Interviewer: The target is the bacterial XisI protein: MDRLDLYRDLIQQVLSEFADWANSSPSQESEMICLFDEKRDHYLVLRARWGEYRCMQGAQIFVRIRNGKIWIEEDWTEDGIVTDLLEAGISEEEIVLGFQPPEMRQLTDFAVI

The starting antibody Fv, numbered sequentially along each chain, is: VH: QVQLQQSGPELVRPGVSVKISCKGSGHTFFKYYMHWVRQSHVKSLEWIGVIENFYGQTNYNQRFKGKATMTVDKSSSTAYLELARLTSEDSAIYYCSRRESFRGELFEYWGQGTTLTVSS VL: DIMLTQSPLSLPVSLGDQASISCRSSQGDLSLYSKYRLEWYLQKPGQSPKLLIYKMSNRASGVPDRFSGSGSGTDFILKISRVEAEDLGVYYCFQKGPDSNTFGGGTKLEIK

Predicted complex (target, then binder):
């Protein structure tokens, strides 16, 4: 019922489906780890990949809810995770492309703040 | 508008290596993925692999592991495909392709192709 | 590896006709995300391939709305509601997997 509760569910669904797909790899060269904190509205997909002599880690996708809007802070997916959020039914005006400089956000149909 | 300019055609003997370049024009502030694809009369389109520009991470089609090596030079905005131990079966047109997402839409850019002929 | 089988191999049409091109994946439908990584390309003579449809049904930038994609299970369809001369060429389906990607064999759309 609550709009933000719906967003929390959709974000977690979209990120989990991405991770499940990436983790279905037969090669198992990397792992996608979902770290979701609903209390603080931080939703991270961590990419863990074993390098030549150490495990390398990085943010594959990082999404937050801030001031009632969905902020995409990091997105290292090829097709853009925003397209999956739109497909799930979230409208453009509810999404901020946080990885872009503020002046670039004004050139899109997405929210500025 | 991104434009991808590939190096010119190559005619080589079997057994050598070649390195094809794909130089991007225009600027991007975001991560992109560079795909390599080849096309022959026999096999049509074959996906070779993808390299992302930020960490240099790669995924190769298993059939091209050991044959193909992809690299990126950030300073020149140039991606490279190196092909080893060429045979006539490697004769094809080789394409680079780059993607970006903007306004919820996907844009994809292709190089003009590099013809590789491996003669007997 | 995923195998993609396209049919028909050649599709002769008249301008203004509706056209349908089919693509079948050898990979089972184990993940919804995997279905959404099916794409369609058009290659016109002498040109590089161009993306038409990504994520099974989303049109790429600049692609007319007469193109639509759909799928069920392992079967995928590209439809062109009214064929125009600029639509002629070879159509390829393409499926992205977590490790490897595969093109279909192609379908030539041509004037009869």
């Amino acid at each position: 019922m609550d709009r933000l509760d719906l967003y929390r569910d959709l974000i977690q669904q979209v990120l989990s489906e991405f991770a499940d797909w990436a983790n279905s790899s037969p090669s198992q060269e990397s792992e996608m780890i979902c770290l979701f904190d609903e209390k603080r509205d931080h939703y991270l997909v961590l990419r863990a990949r074993w390098g030549e002599y150490r495990c390398m880690q990085g943010a594959q996708i990082f999404v937050r809810i801030r001031n009632g809007k969905i902020w995409i802070e990091e997105d290292w997916t090829e097709d853009g995770i925003v397209t999956d959020l739109l497909e799930a039914g979230i409208s453009e005006e509810e999404i901020v492309l946080g990885f872009q400089p503020p002046e670039m956000r004004q050139l899109t149909d997405f929210a500025v703040i | 508008q991104v434009q991808l300019q590939q190096s010119g055609p190559e005619l080589v003997r079997p057994g050598v290596s070649v390195k094809i370049s794909c130089k991007g024009s225009g600027h991007t502030f975001f991560k992109y993925y560079m795909h390599w694809v080849r096309q022959s009369h026999v096999k049509s389109l074959e996906w070779i692999g993808v390299i992302e520009n930020f960490y240099g991470q790669t995924n190769y089609n298993q059939r091209f592991k050991g044959k193909a090596t992809m690299t990126v030079d950030k300073s020149s905005s140039t991606a490279y495909l190196e092909l080893a131990r060429l045979t006539s079966e490697d004769s094809a047109i080789y394409y680079c392709s780059r993607r970006e997402s903007f306004r919820g839409e996907l844009f994809e850019y292709w190089g003009q192709g590099t013809t590789l002929t491996v003669s007997s | 590896d995923i195998m993609l089988t396209q049919s028909p191999l050649s599709l002769p049409v008249s301008l203004g006709d509706q056209a349908s091109i089919s693509c079948r994946s050898s990979q089972g439908d184990l993940s919804l995300y995997s279905k959404y990584r099916l794409e369609w390309y058009l290659q016109k003579p002498g040109q590089s391939p161009k993306l038409l449809i990504y994520k099974m049904s989303n049109r790429a930038s600049g692609v007319p709305d007469r193109f639509s994609g759909s799928g069920s299970g392992t079967d995928f369809i590209l439809k062109i509601s009214r064929v125009e001369a600029e639509d002629l060429g070879v159509y390829y389906c393409f499926q992205k997997g977590p490790d490897s990607n595969t093109f279909g064999g192609g379908t030539k759309l041509e004037i009869k």

Designer: All structures and binding effects here are model predictions, not experimental findings.

Interviewer: How do heavy F to Y at position 102, light L to I at 32 and light N to Q at 58 compare with the parent sequence?

Designer: They probably match it, so the parent stays. All three original residues only graze the target, although the new tyrosine in CDR-H3 rests against target M104.

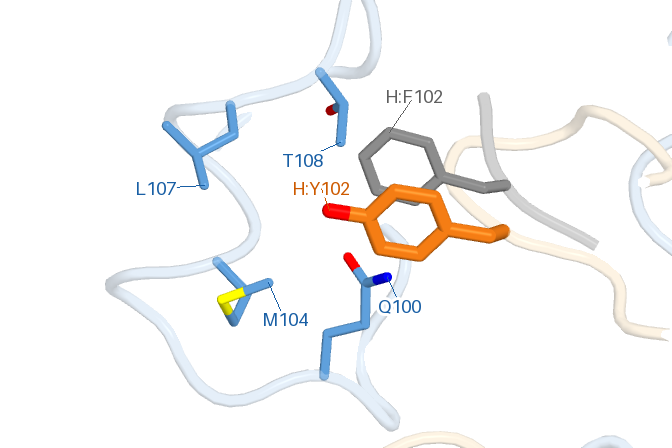
Heavy F to Y at 102 near target Q100 and M104, with the old side chain gray, the new orange and target residues blue. Throughout, dashed lines are the polar contacts of just the one model drawn; the discussion ignores those that don't recur across predictions.

Interviewer: Would skipping heavy K to Y at 31, light N to I at 58 and light P to L at 98 mean missing a better binder?

Designer: No, predicted binding declines. In CDR-L3, the proline lies against target W21, A22 and S25, while leucine keeps only W21. That loss may outweigh the isoleucine's new contact with target T83.

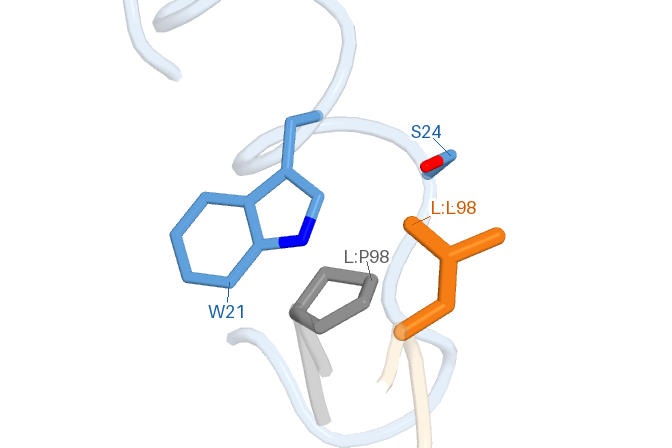
Light P to L at 98 beside target W21 and S24, with the old binder overlaid on the new pose.

Interviewer: After heavy F to T at 30 and Q to E at 57, how well does it bind?

Designer: Probably about as well, so the parent stays. The CDR-H2 glutamate forms salt bridges with target R47 and R49, but threonine gives up the phenylalanine's packing on target F99 and Q100. The effects may cancel.

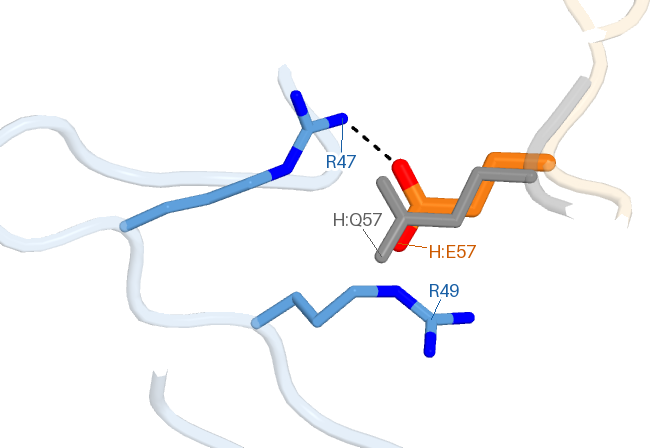
Heavy Q to E at 57 with target R47 and R49.

Interviewer: Does binding get better or worse with heavy Y to K at 55, light Y to L at 36 and light R to K at 37?

Designer: Most likely neither, and none is kept. Light 37 trades salt bridges with target D79 and D84 for packing on W21, while heavy K55 reaches target W76. Those bridges seem replaceable.

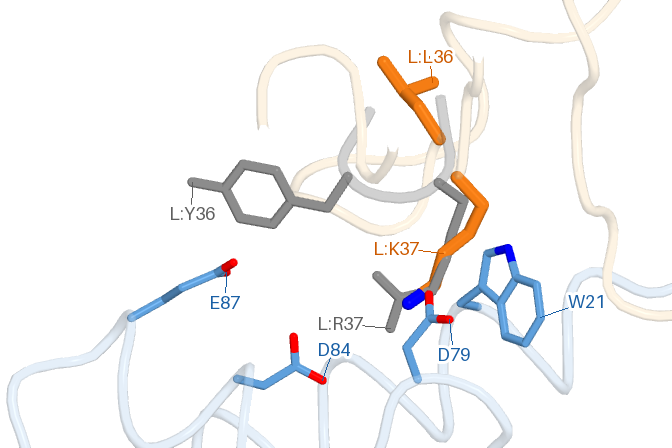
Light R to K at 37 and Y to L at 36 near target W21, D79 and D84.

Interviewer: Is a variant with heavy Y to R at 55, light S to T at 31 and light S to I at 34 worse than the parent?

Designer: No, it is predicted to be equivalent, so the parent stands. Both CDR-L1 serines hardly reach the target. Threonine now hydrogen-bonds to target E17, and isoleucine nestles against V14, E17, F18 and D84. However, light Y33 leaves target F18 and W21 for neighboring residues, perhaps offsetting the gain.

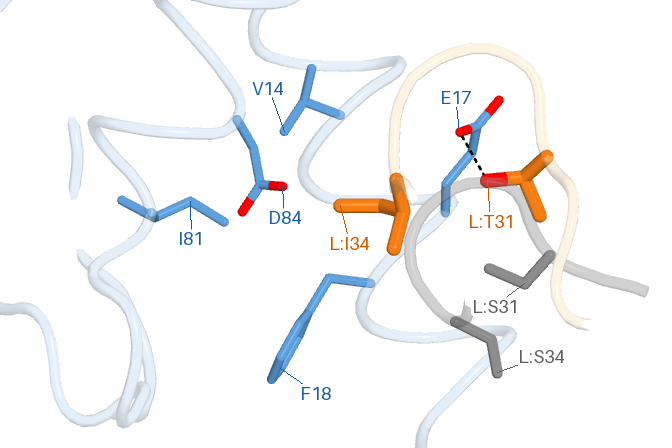
Light S to I at 34 and S to T at 31 near target V14, E17 and F18, with the old binder overlaid.

Interviewer: Tell me whether heavy T to S at 58 and F to V at 102 leave binding better or worse.

Designer: Neither; modelled binding looks about equal, and both are left behind. Position 58 makes no lasting contact either way, and valine loses only a glancing touch on target Q100.

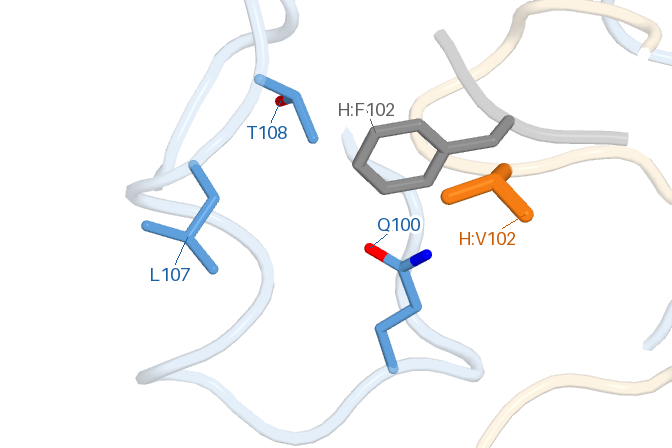
Heavy F to V at 102 near target Q100, L107 and T108.

Interviewer: Evaluate heavy S to G at 101 with light K to R at 96.

Designer: This probably outperforms the parent, and replaces it. Arginine keeps the lysine's salt bridge to target E78 but loses the one to D79, and glycine only brushes D79. The benefit may lie elsewhere: heavy E52 now pairs with target R47, heavy K31 hydrogen-bonds to the target's T77 backbone, and heavy Y55 meets target M56.

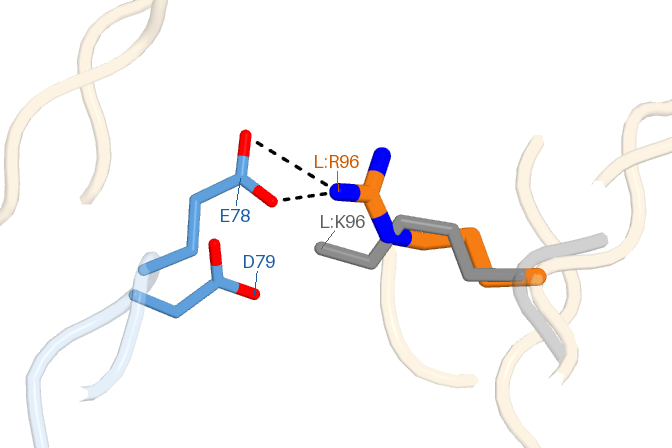
Light K to R at 96 with target E78 and D79.

Interviewer: Would I lose a better binder by passing over heavy T to A at 58, heavy G to L at 101 and light K to V at 55?

Designer: No, binding is expected to fall. The CDR-L2 lysine hydrogen-bonds to target T83 and pairs with D84; valine can do neither on this acidic patch. The recently gained bonds from heavy K31 and E52 also disappear, so the blame may be shared.

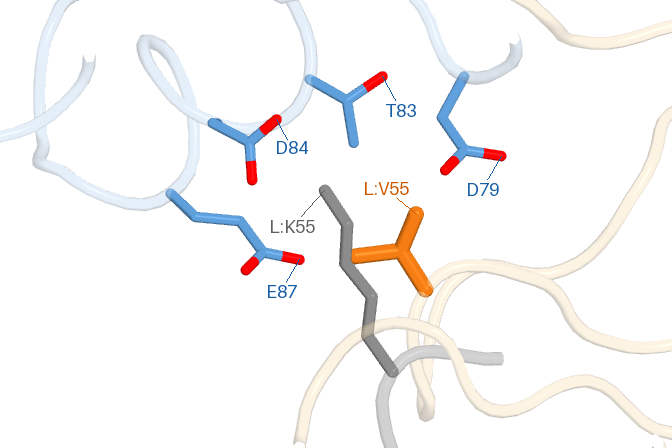
Light K to V at 55 among target D79, T83, D84 and E87.

Interviewer: How does it bind after heavy K to H at 31 and F to S at 102?

Designer: Probably about as before, so neither carries forward. Histidine stays on target W76 but loses the lysine's bonds to D75 and T77. Position 102 moves from target T108 to F99. The pose shifts, and new bonds from CDR-H3 to target E78 may compensate.

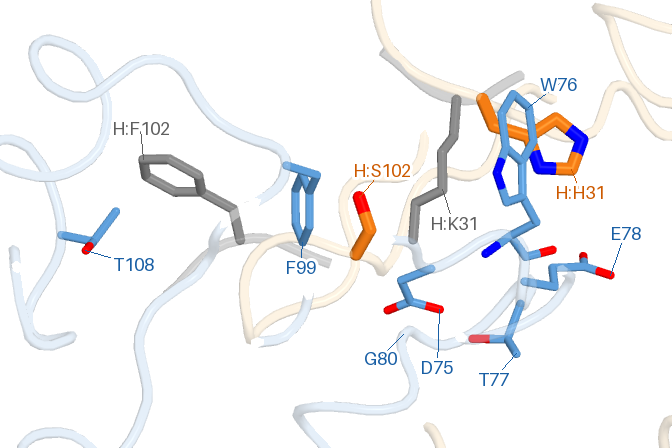
Heavy K to H at 31 and F to S at 102 near target D75, W76 and F99.

Interviewer: Which way does binding go with heavy Y to F at 55, heavy G to D at 56 and light S to Y at 31?

Designer: Better, most likely, making this the parent. Without its hydroxyl, heavy 55 loses hydrogen bonds to the target backbone, but its packing extends from target M56 and Q57 to R47 and R49. Aromatic rings stack well against arginine. Light Y31 adds contact with target D20 and S24, while heavy D56 finds no steady partner. Either ring could be responsible.

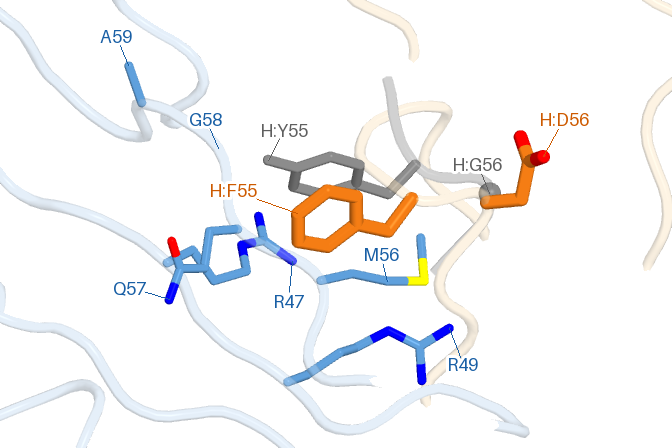
Heavy Y to F at 55 and G to D at 56 near target R47, R49, M56 and Q57.

Interviewer: Is the variant with heavy Y to F at 33, F to Y at 54 and F to Y at 55 a weaker binder?

Designer: Yes, it is predicted to be weaker, and is set aside. In CDR-H1, phenylalanine cannot make the tyrosine's hydrogen bond to the target's W76 backbone. Position 54 retreats from target R47, G58 and A59, keeping just W76, and 55 loses most of its packing. Hydroxyl placement seems to matter, though these mutations cannot be separated.

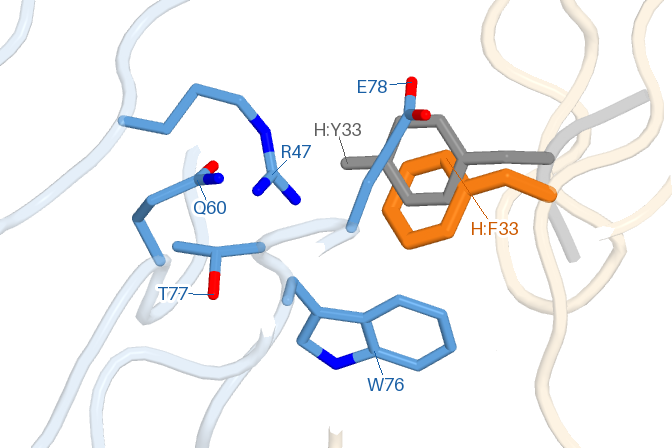
Heavy Y to F at 33 beside target W76, T77 and E78.

Interviewer: Do heavy F to S at 102 and R to L at 103 leave binding better or worse?

Designer: Better, by prediction, and both are kept. Arginine had engaged target L107 and T108, while phenylalanine had no steady contact in this parent. Both replacements settle against target F99, whose ring plausibly suits leucine. The same serine brought no net gain earlier, but had a different companion mutation, so leucine's credit is uncertain.

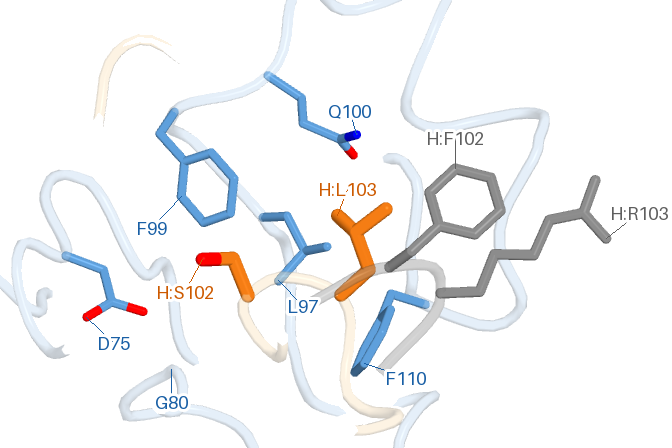
Heavy R to L at 103 and F to S at 102 near target F99, with the old binder overlaid.

Interviewer: Assess heavy F to L at 54, S to D at 102 and G to D at 104 against the parent.

Designer: They probably underperform it by a wide margin, so the parent stays. D102 sits near target D75, and D104 near target E92 and D109, suggesting charge repulsion. Heavy L103 leaves target F99, and leucine at 54 keeps only W76 from the phenylalanine's broad footprint.

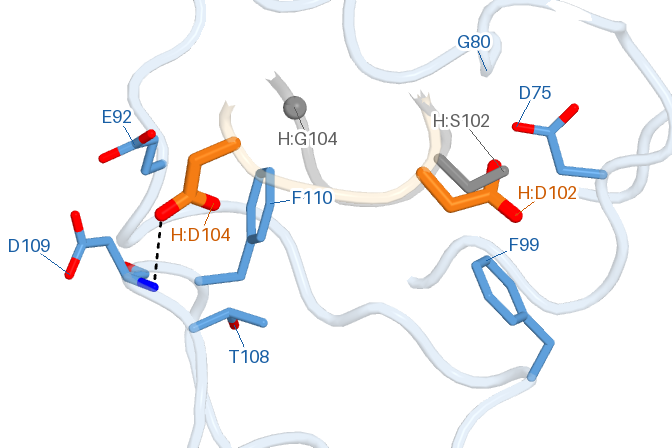
Heavy S to D at 102 and G to D at 104 near target D75, E92 and D109.

Interviewer: Would leaving out light Y to M at 33, R to Y at 96 and P to L at 98 cost me a better binder?

Designer: No, modelled binding drops. Methionine swaps the tyrosine's contacts with target Q13, V14, E17 and A88 for W21 alone. Position 96 loses its salt bridge to target E78, and leucine at 98 merely skims the surface proline covered.

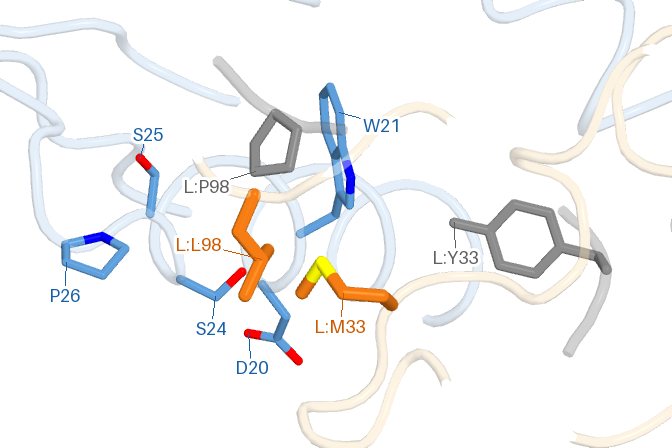
Light Y to M at 33 and P to L at 98 near target W21 and S25, with the old binder overlaid.

Interviewer: Which design is best overall?

Designer: The one combining heavy F55, D56, G101, S102 and L103 with light Y31 and R96, predicted to bind far better than the start: VH: QVQLQQSGPELVRPGVSVKISCKGSGHTFFKYYMHWVRQSHVKSLEWIGVIENFFDQTNYNQRFKGKATMTVDKSSSTAYLELARLTSEDSAIYYCSRREGSLGELFEYWGQGTTLTVSS VL: DIMLTQSPLSLPVSLGDQASISCRSSQGDLYLYSKYRLEWYLQKPGQSPKLLIYKMSNRASGVPDRFSGSGSGTDFILKISRVEAEDLGVYYCFQRGPDSNTFGGGTKLEIK

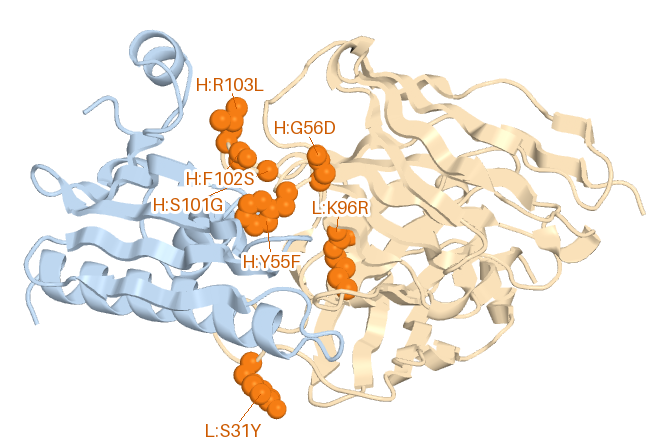
The final complex, target pale blue and binder pale orange, with changed side chains as orange spheres.

Interviewer: What does this target want from a binder?

Designer: Mutations came in groups, so individual roles are inferences. The predictions favor phenylalanines at heavy 54 and 55 against the target's R47 region, with heavy E52 supplying an opposite charge, and tyrosine at heavy 33 to bond with the W76 backbone. Target E78, D79 and D84 suit positive partners at light 96, heavy 99 and light 55. Target F99 suits uncharged heavy S102 and L103, while light Y33 and P98 cover the helix from Q13 to A22.

The predictions argue against acids at heavy 102 and 104, leucine at light 98, and removing the positive charge at light 55 or 96.